Q: What surface of the target, a bacterial DUF3791 domain-containing protein, does this 75-residue minibinder cover?

Target sequence: MAEEMISKERIDYTIDLLITMAVEEIAEDTGKSPKEILPEFYSSKTGKALYDEQTRLWCNGPSYIAELYMDELSKRKI

Starting binder: SGVSEEALEVYIETMAIATEEFIENPDPDALPALESNLKDLERIAEEIEDIDEEIIDRLYELIESLRDAIEAAEQ

The predicted pose of the binder on its target:
């Protein structure tokens, strides 16, 4: 039985994939281009939390991450 | 689509580890996350083009394992 810990290097690769897929989903939902969304996502609380490996947000799929980001945006109106 | 083969392999490995952790220590609060993971993996499987057959096989094995884990936890 493998109870392997995924390496930090592989966690970083997973985070890159999740960002790519989440940004594509956000683009579909908002009608904005991924190039416009990407820098905003990187600077958001959601994006920063994803890079913090201790949150284990990287254990979730891109749809969950996109939902967190859209929820964050909805709270920033005004 | 815009995803490299290497990134996909790592993603599959990560989701497999998360699935195994759930199987060994089921937590009902984790079910929504697992269901979201399954939906995302199924979408990726539908969109895959020009990917090594070995990686595709591993993706389908993960999907089946994740479905089984979710179904078992919902009893």
């Amino acid at each position: 039985m493998a109870e392997e810990m995924i390496s930090k290097e592989r966690i970083d690769y997973t985070i890159d994939l999740l960002i790519t897929m989440a940004v594509e989903e956000i683009a579909e939902d908002t009608g904005k281009s991924p190039k416009e969304i990407l820098p905003e996502f990187y600077s958001s609380k959601t994006g920063k939390a994803l890079y913090d490996e201790q949150t284990r947000l990287w254990c979730n799929g891109p749809s969950y991450i996109a939902e967190l980001y859209m929820d964050e945006l909805s709270k920033r109106k005004i | 689509s815009g995803v490299s083969e290497e990134a996909l392999e790592v993603y599959i490995e990560t989701m497999a580890i998360a699935t195994e952790e759930f199987i060994e220590n089921p937590d009902p609060d984790a079910l929504p996350a697992l269901e979201s993971n399954l939906k995302d993996l199924e979408r990726i499987a539908e969109e895959i083009e020009d990917i090594d057959e070995e990686i595709i096989d591993r993706l389908y094995e993960l999907i089946e394992s994740l479905r089984d884990a979710i179904e078992a936890a919902e009893q």

A: A mostly helical patch, made of one stretch near the target's N-terminus and another toward its C-terminus. The starting binder has no reliable pose there. All structures and binding outcomes here are computed, with no experiment behind them.

Q: What is the predicted outcome of alanine in place of the binder's Val10?

A: A large improvement. The binder now adopts a definite pose, with Ala10, in its first helix, against the target's Arg10 and a backbone hydrogen bond to the target's Thr14. The smaller side chain may let the helices approach more closely. This becomes the working design.

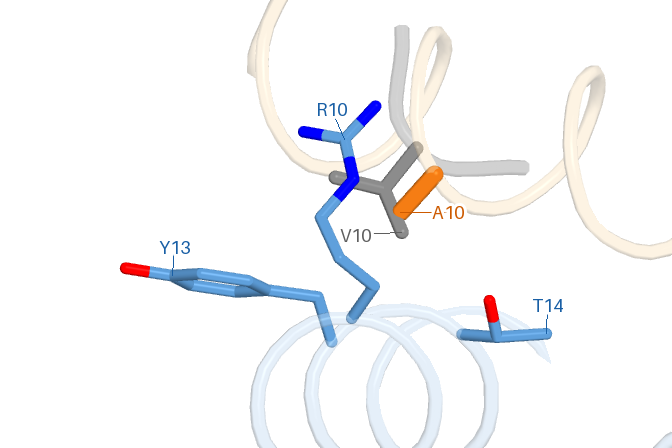
Alanine in place of Val10, near the target's Arg10, Tyr13 and Thr14, with the old side chain gray, the new one orange and target residues blue. In every panel, a dashed line is a polar contact in that particular model; the text counts only contacts that most of the models share.

Q: Is the variant with isoleucine in place of Glu21 expected to bind worse?

A: Yes, worse. Glu21, in the first helix, forms a salt bridge with Arg56 in a target loop. Isoleucine touches the target's Glu3 but cannot pair charges, and the salt bridge from the binder's Arg43 to the target's Glu25 also disappears. Glu21 stays.

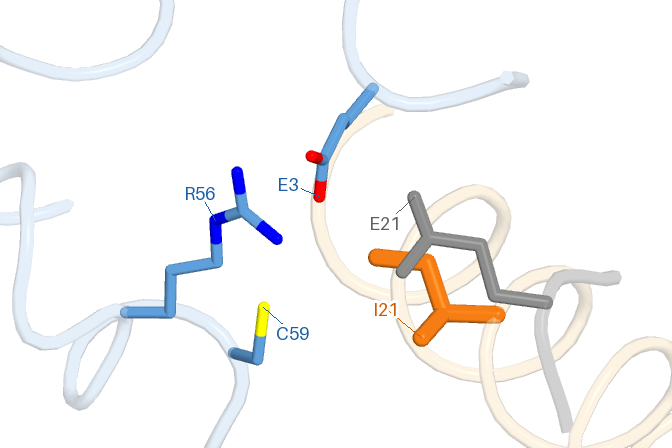
Isoleucine in place of Glu21, with the target's Glu3, Arg56 and Cys59.

Q: Is a variant with tryptophan in place of both Glu6 and Asp40 worth synthesizing for tighter binding?

A: No, it is predicted to bind far worse, with no dependable pose. Glu6 hydrogen bonds to the target's Tyr13, while Asp40, in the second helix, sits against the target's Pro62 and hydrogen bonds to Ser63. Bulky rings could disrupt either site, so neither mutation can be singled out. Both are dropped.

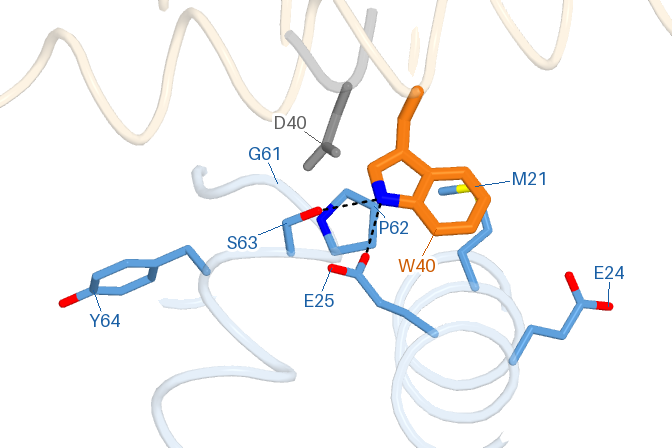
Tryptophan in place of Asp40, with the target's Met21, Glu25, Pro62 and Ser63.

Q: Is methionine in place of Ala18 expected to enhance or reduce affinity?

A: Neither, in the prediction. Both side chains touch the target's Cys59 from the first helix, and the longer one finds no new partner. Small gains and losses elsewhere may cancel. The working design is unchanged.

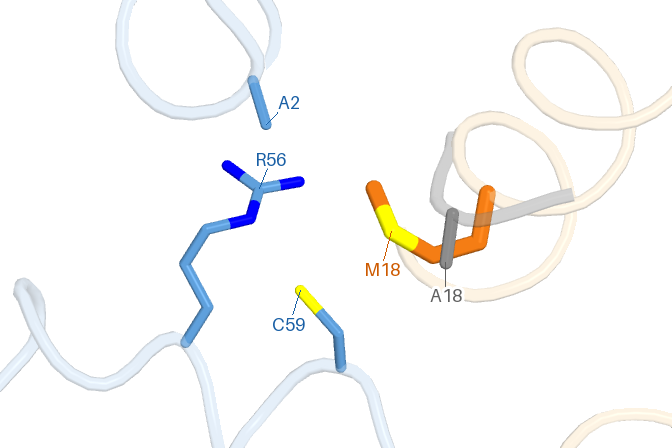
Methionine in place of Ala18, with the target's Ala2, Arg56 and Cys59.

Q: With valine in place of Glu21, would the binder lose grip?

A: Yes, its modelled grip loosens. Valine gives up the salt bridge to the target's Arg56 and makes no lasting contact of its own. As with isoleucine, the missing charge is the likely cause, and the mutation is discarded.

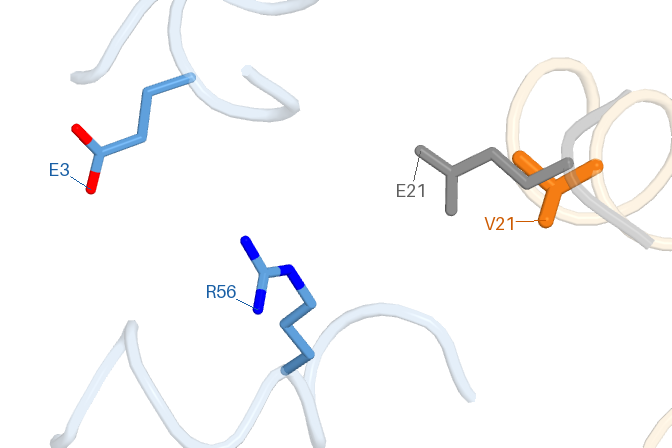
Valine in place of Glu21, with the target's Glu3 and Arg56.

Q: What is the outcome of lysine in place of Glu6 together with glutamine in place of Ala7?

A: A large predicted improvement. Lys6 still lies against the target's Tyr13, losing the hydrogen bond but also the like-charge pairing with the target's Glu9. Ala7 touches only the target's Leu17, whereas Gln7 also reaches Tyr13 and Asp16. The binder's Val3 now meets the target's Met21, and Ala10 meets Tyr13. Less repulsion and broader packing may both help, but their shares cannot be separated. Both mutations enter the working design.

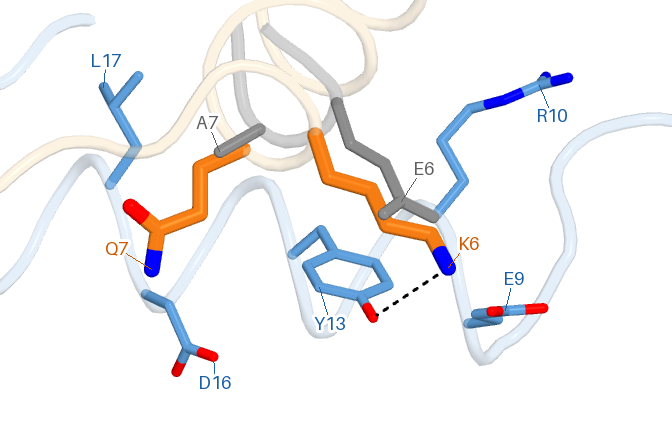
Lysine in place of Glu6 and glutamine in place of Ala7, with the target's Glu9, Tyr13, Asp16 and Leu17.

Q: Does serine in place of Asp40 make binding worse?

A: Yes, far worse by prediction. Aspartate hydrogen bonds to both the side chain and backbone of the target's Ser63, but with the shorter, neutral serine the binder has no reliable pose. That suggests Asp40 is an anchor, and it stays.

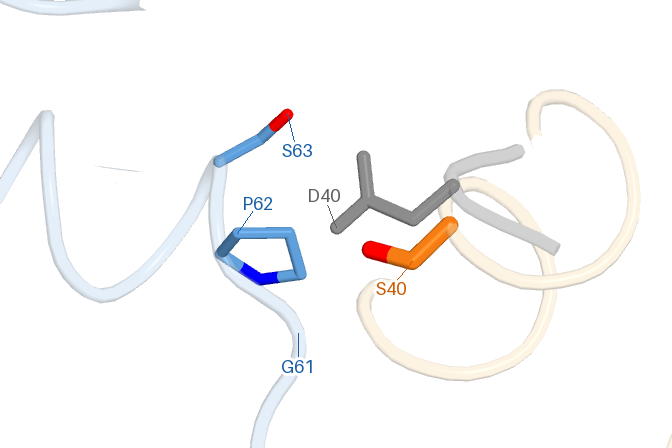
Serine in place of Asp40, with the target's Gly61, Pro62 and Ser63.

Q: Is asparagine in place of Asp40 worth making?

A: No, predicted binding is much worse, and the pose is again uncertain. Asparagine is nearly the same size, but replaces a charged oxygen with a hydrogen-bond donor. The target's Ser63 lies near the start of a helix, where exposed backbone NH groups often favor a carboxylate. Asp40 remains.

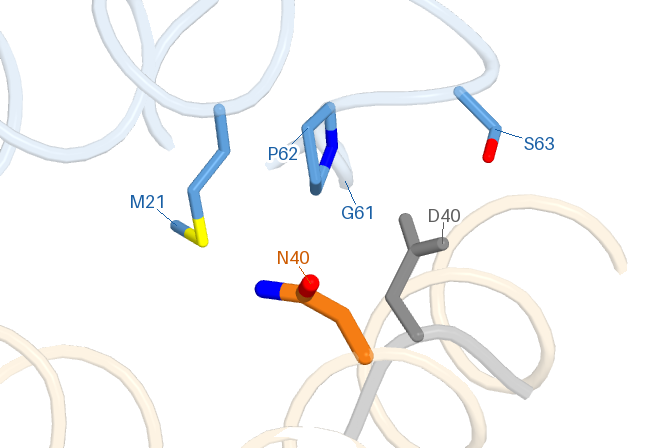
Asparagine in place of Asp40, with the target's Met21, Gly61, Pro62 and Ser63.

Q: Should histidine in place of Pro32 raise or lower affinity?

A: It is expected to do neither. Pro32, in the second helix, has no persistent target contact. Histidine reaches the target's Tyr64 and hydrogen bonds to Glu67, but such peripheral contacts may offer little over contact with water. It is not kept.

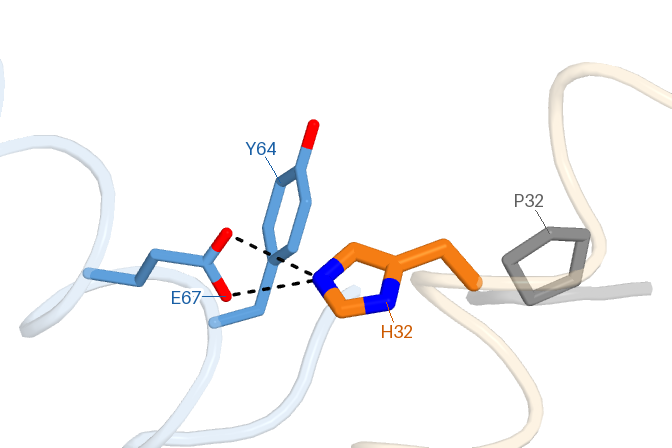
Histidine in place of Pro32, with the target's Tyr64 and Glu67.

Q: Would aspartate in place of the binder's Thr14 loosen its grip?

A: No, the computed grip stays about the same. From the first helix, threonine hydrogen bonds to the target's own Thr14 and rests against Trp58. Aspartate preserves these contacts and adds a salt bridge to the target's Arg10, perhaps offset by the cost of stripping water from the charge. Threonine stays.

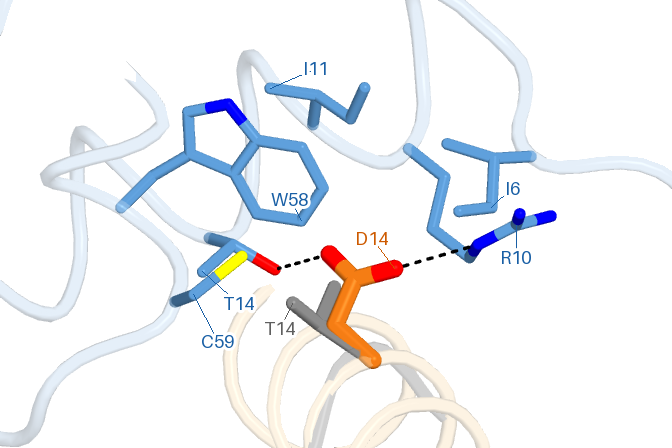
Aspartate in place of the binder's Thr14, with the target's Arg10, Thr14 and Trp58.

Q: What comes of serine in place of Tyr11?

A: A large reduction in predicted binding. Tyr11 extends from the first helix to the target's Leu17, Leu18 and Pro62, bridging both stretches of the site. Serine only grazes Leu17, presumably leaving that hydrophobic surface unfilled, and several other binder contacts fall away. Tyr11 is retained.

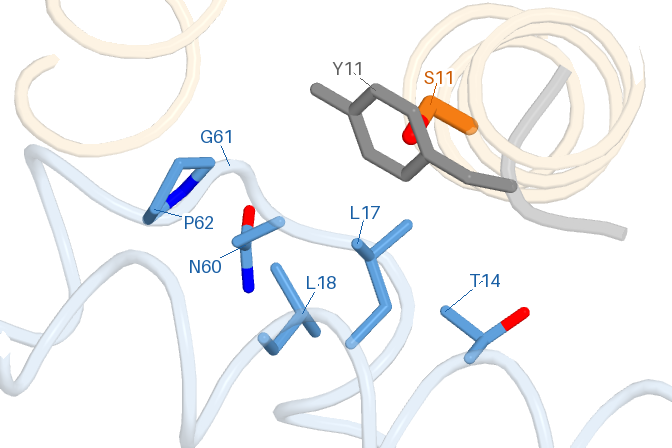
Serine in place of Tyr11, with the target's Leu17, Leu18 and Pro62.

Q: Will the variant with phenylalanine in place of Glu21 bind worse?

A: Yes, far worse in the model. The ring finds no steady partner, and the salt bridge to the target's Arg56 is gone. A new hydrogen bond from the binder's Arg43 to the target's Ser63 apparently cannot compensate. Glu21 stays.

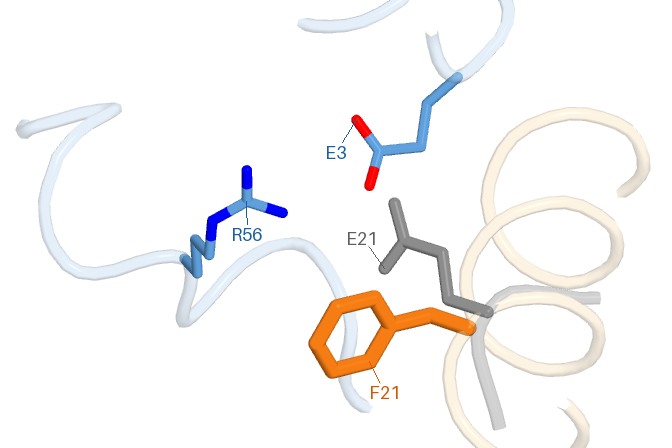
Phenylalanine in place of Glu21, with the target's Glu3 and Arg56.

Q: If I want tighter binding, should I make phenylalanine in place of Met15?

A: No, it is expected to bind much worse. Met15, in the first helix, lies along the target's Cys59 and Asn60. Phenylalanine also reaches Gly61, but the binder's Val3 loses the target's Met21 and Arg43 loses its salt bridge to Glu25. The rigid ring may shift the binder where flexible methionine adapts. Met15 stays.

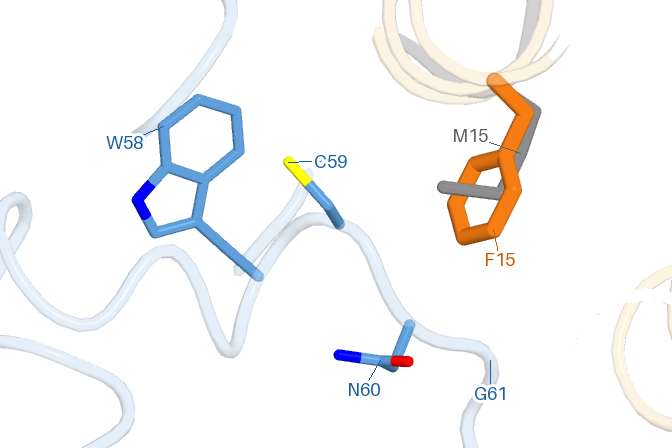
Phenylalanine in place of Met15, with the target's Cys59, Asn60 and Gly61.

Q: Is leucine in place of Ser36 likely to enhance or reduce affinity?

A: It is expected to enhance it. Ser36, in the second helix, hardly reaches the target's Ser63 and Tyr64, while leucine settles against both. Covering the tyrosine with a nonpolar side chain plausibly explains the gain. Leu36 joins the working design.

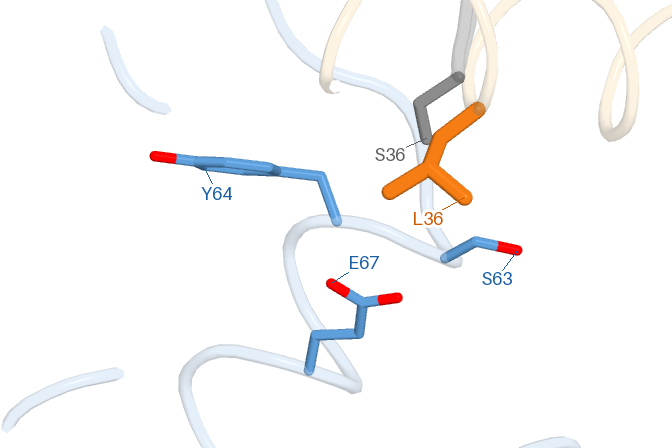
Leucine in place of Ser36, with the target's Ser63, Tyr64 and Glu67.

Q: Would the binder lose grip with arginine in place of Ala18?

A: No, its grip is predicted to tighten. In this working design Ala18 only brushes the target's Cys59, and arginine makes fuller contact, although the binder's Glu13 loses its salt bridge to the target's Arg10. Methionine also touches Cys59 without benefit in the earlier design, so the contacts do not fully explain the gain. Arg18 is carried forward.

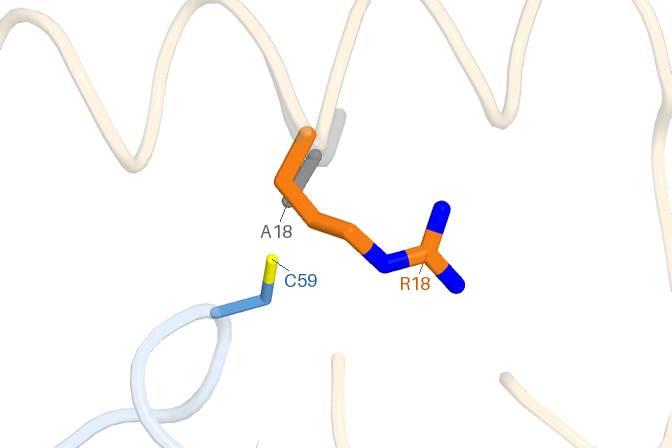
Arginine in place of Ala18, with the target's Cys59.

Q: In this working design, what is the outcome of serine in place of Asp40?

A: A large predicted reduction. This time the pose holds, and serine keeps the hydrogen bonds to the target's Ser63 and the contact with Pro62, though it no longer nestles against Ser63. It even removes a like charge near the target's Glu25. A neutral hydroxyl may simply bond more weakly than a carboxylate here. Asp40 stays.

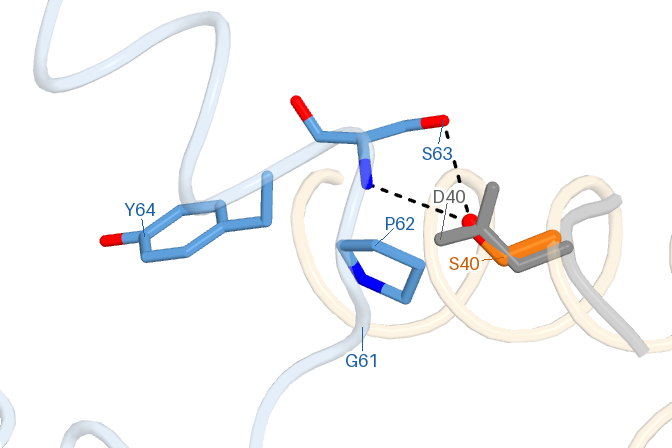
Serine in place of Asp40, with the target's Gly61, Pro62, Ser63 and Tyr64.

Q: Is glutamate in place of Asp40 going to bind worse?

A: Yes, the prediction is far worse. Glutamate keeps the charge and the hydrogen bonds to the target's Ser63, and also touches Gly61. However, the binder's Tyr11 loses the target's Pro62, and Met15 loses Asn60. The extra length probably displaces this packing, suggesting that reach matters as well as charge. The mutation is dropped.

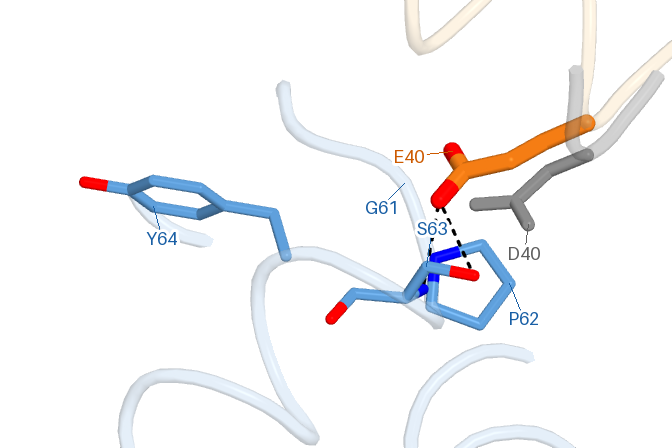
Glutamate in place of Asp40, with the target's Gly61, Pro62, Ser63 and Tyr64.

Q: Which design is best overall?

A: The one carrying Lys6, Gln7, Ala10, Arg18 and Leu36. It has a confidently modelled interface and is predicted to bind far better than the start.

Final binder: SGVSEKQLEAYIETMAIRTEEFIENPDPDALPALELNLKDLERIAEEIEDIDEEIIDRLYELIESLRDAIEAAEQ

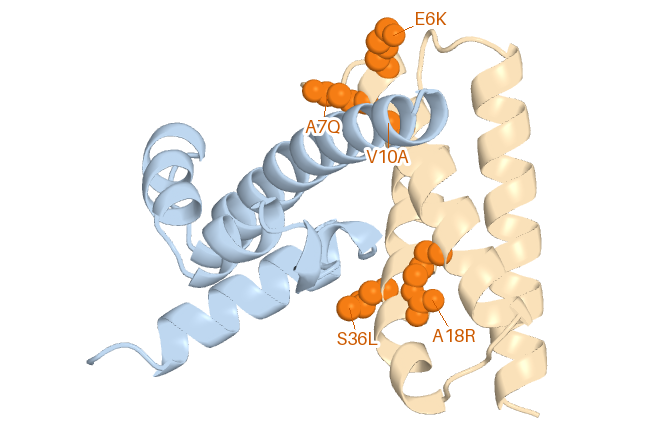
The final complex, with the target pale blue, the binder pale orange and side chains that differ from the start as orange spheres.

Q: What does this target want from a binder?

A: The predictions favor aspartate at binder position 40 against the target's Ser63, glutamate at 21 opposite Arg56, a large ring like Tyr11 across Leu17, Leu18 and Pro62, and flexible Met15 beside Cys59 and Asn60. They also favor small alanine at 10, leucine at 36 against the target's Tyr64, arginine at 18 by Cys59, and Lys6 and Gln7 together along Tyr13, Asp16 and Leu17.

They argue against replacing Asp40, even with close relatives, putting hydrophobic residues at 21, shrinking Tyr11 to serine or placing phenylalanine at 15. Extra polar contacts from binder positions 14 and 32 bring no predicted gain.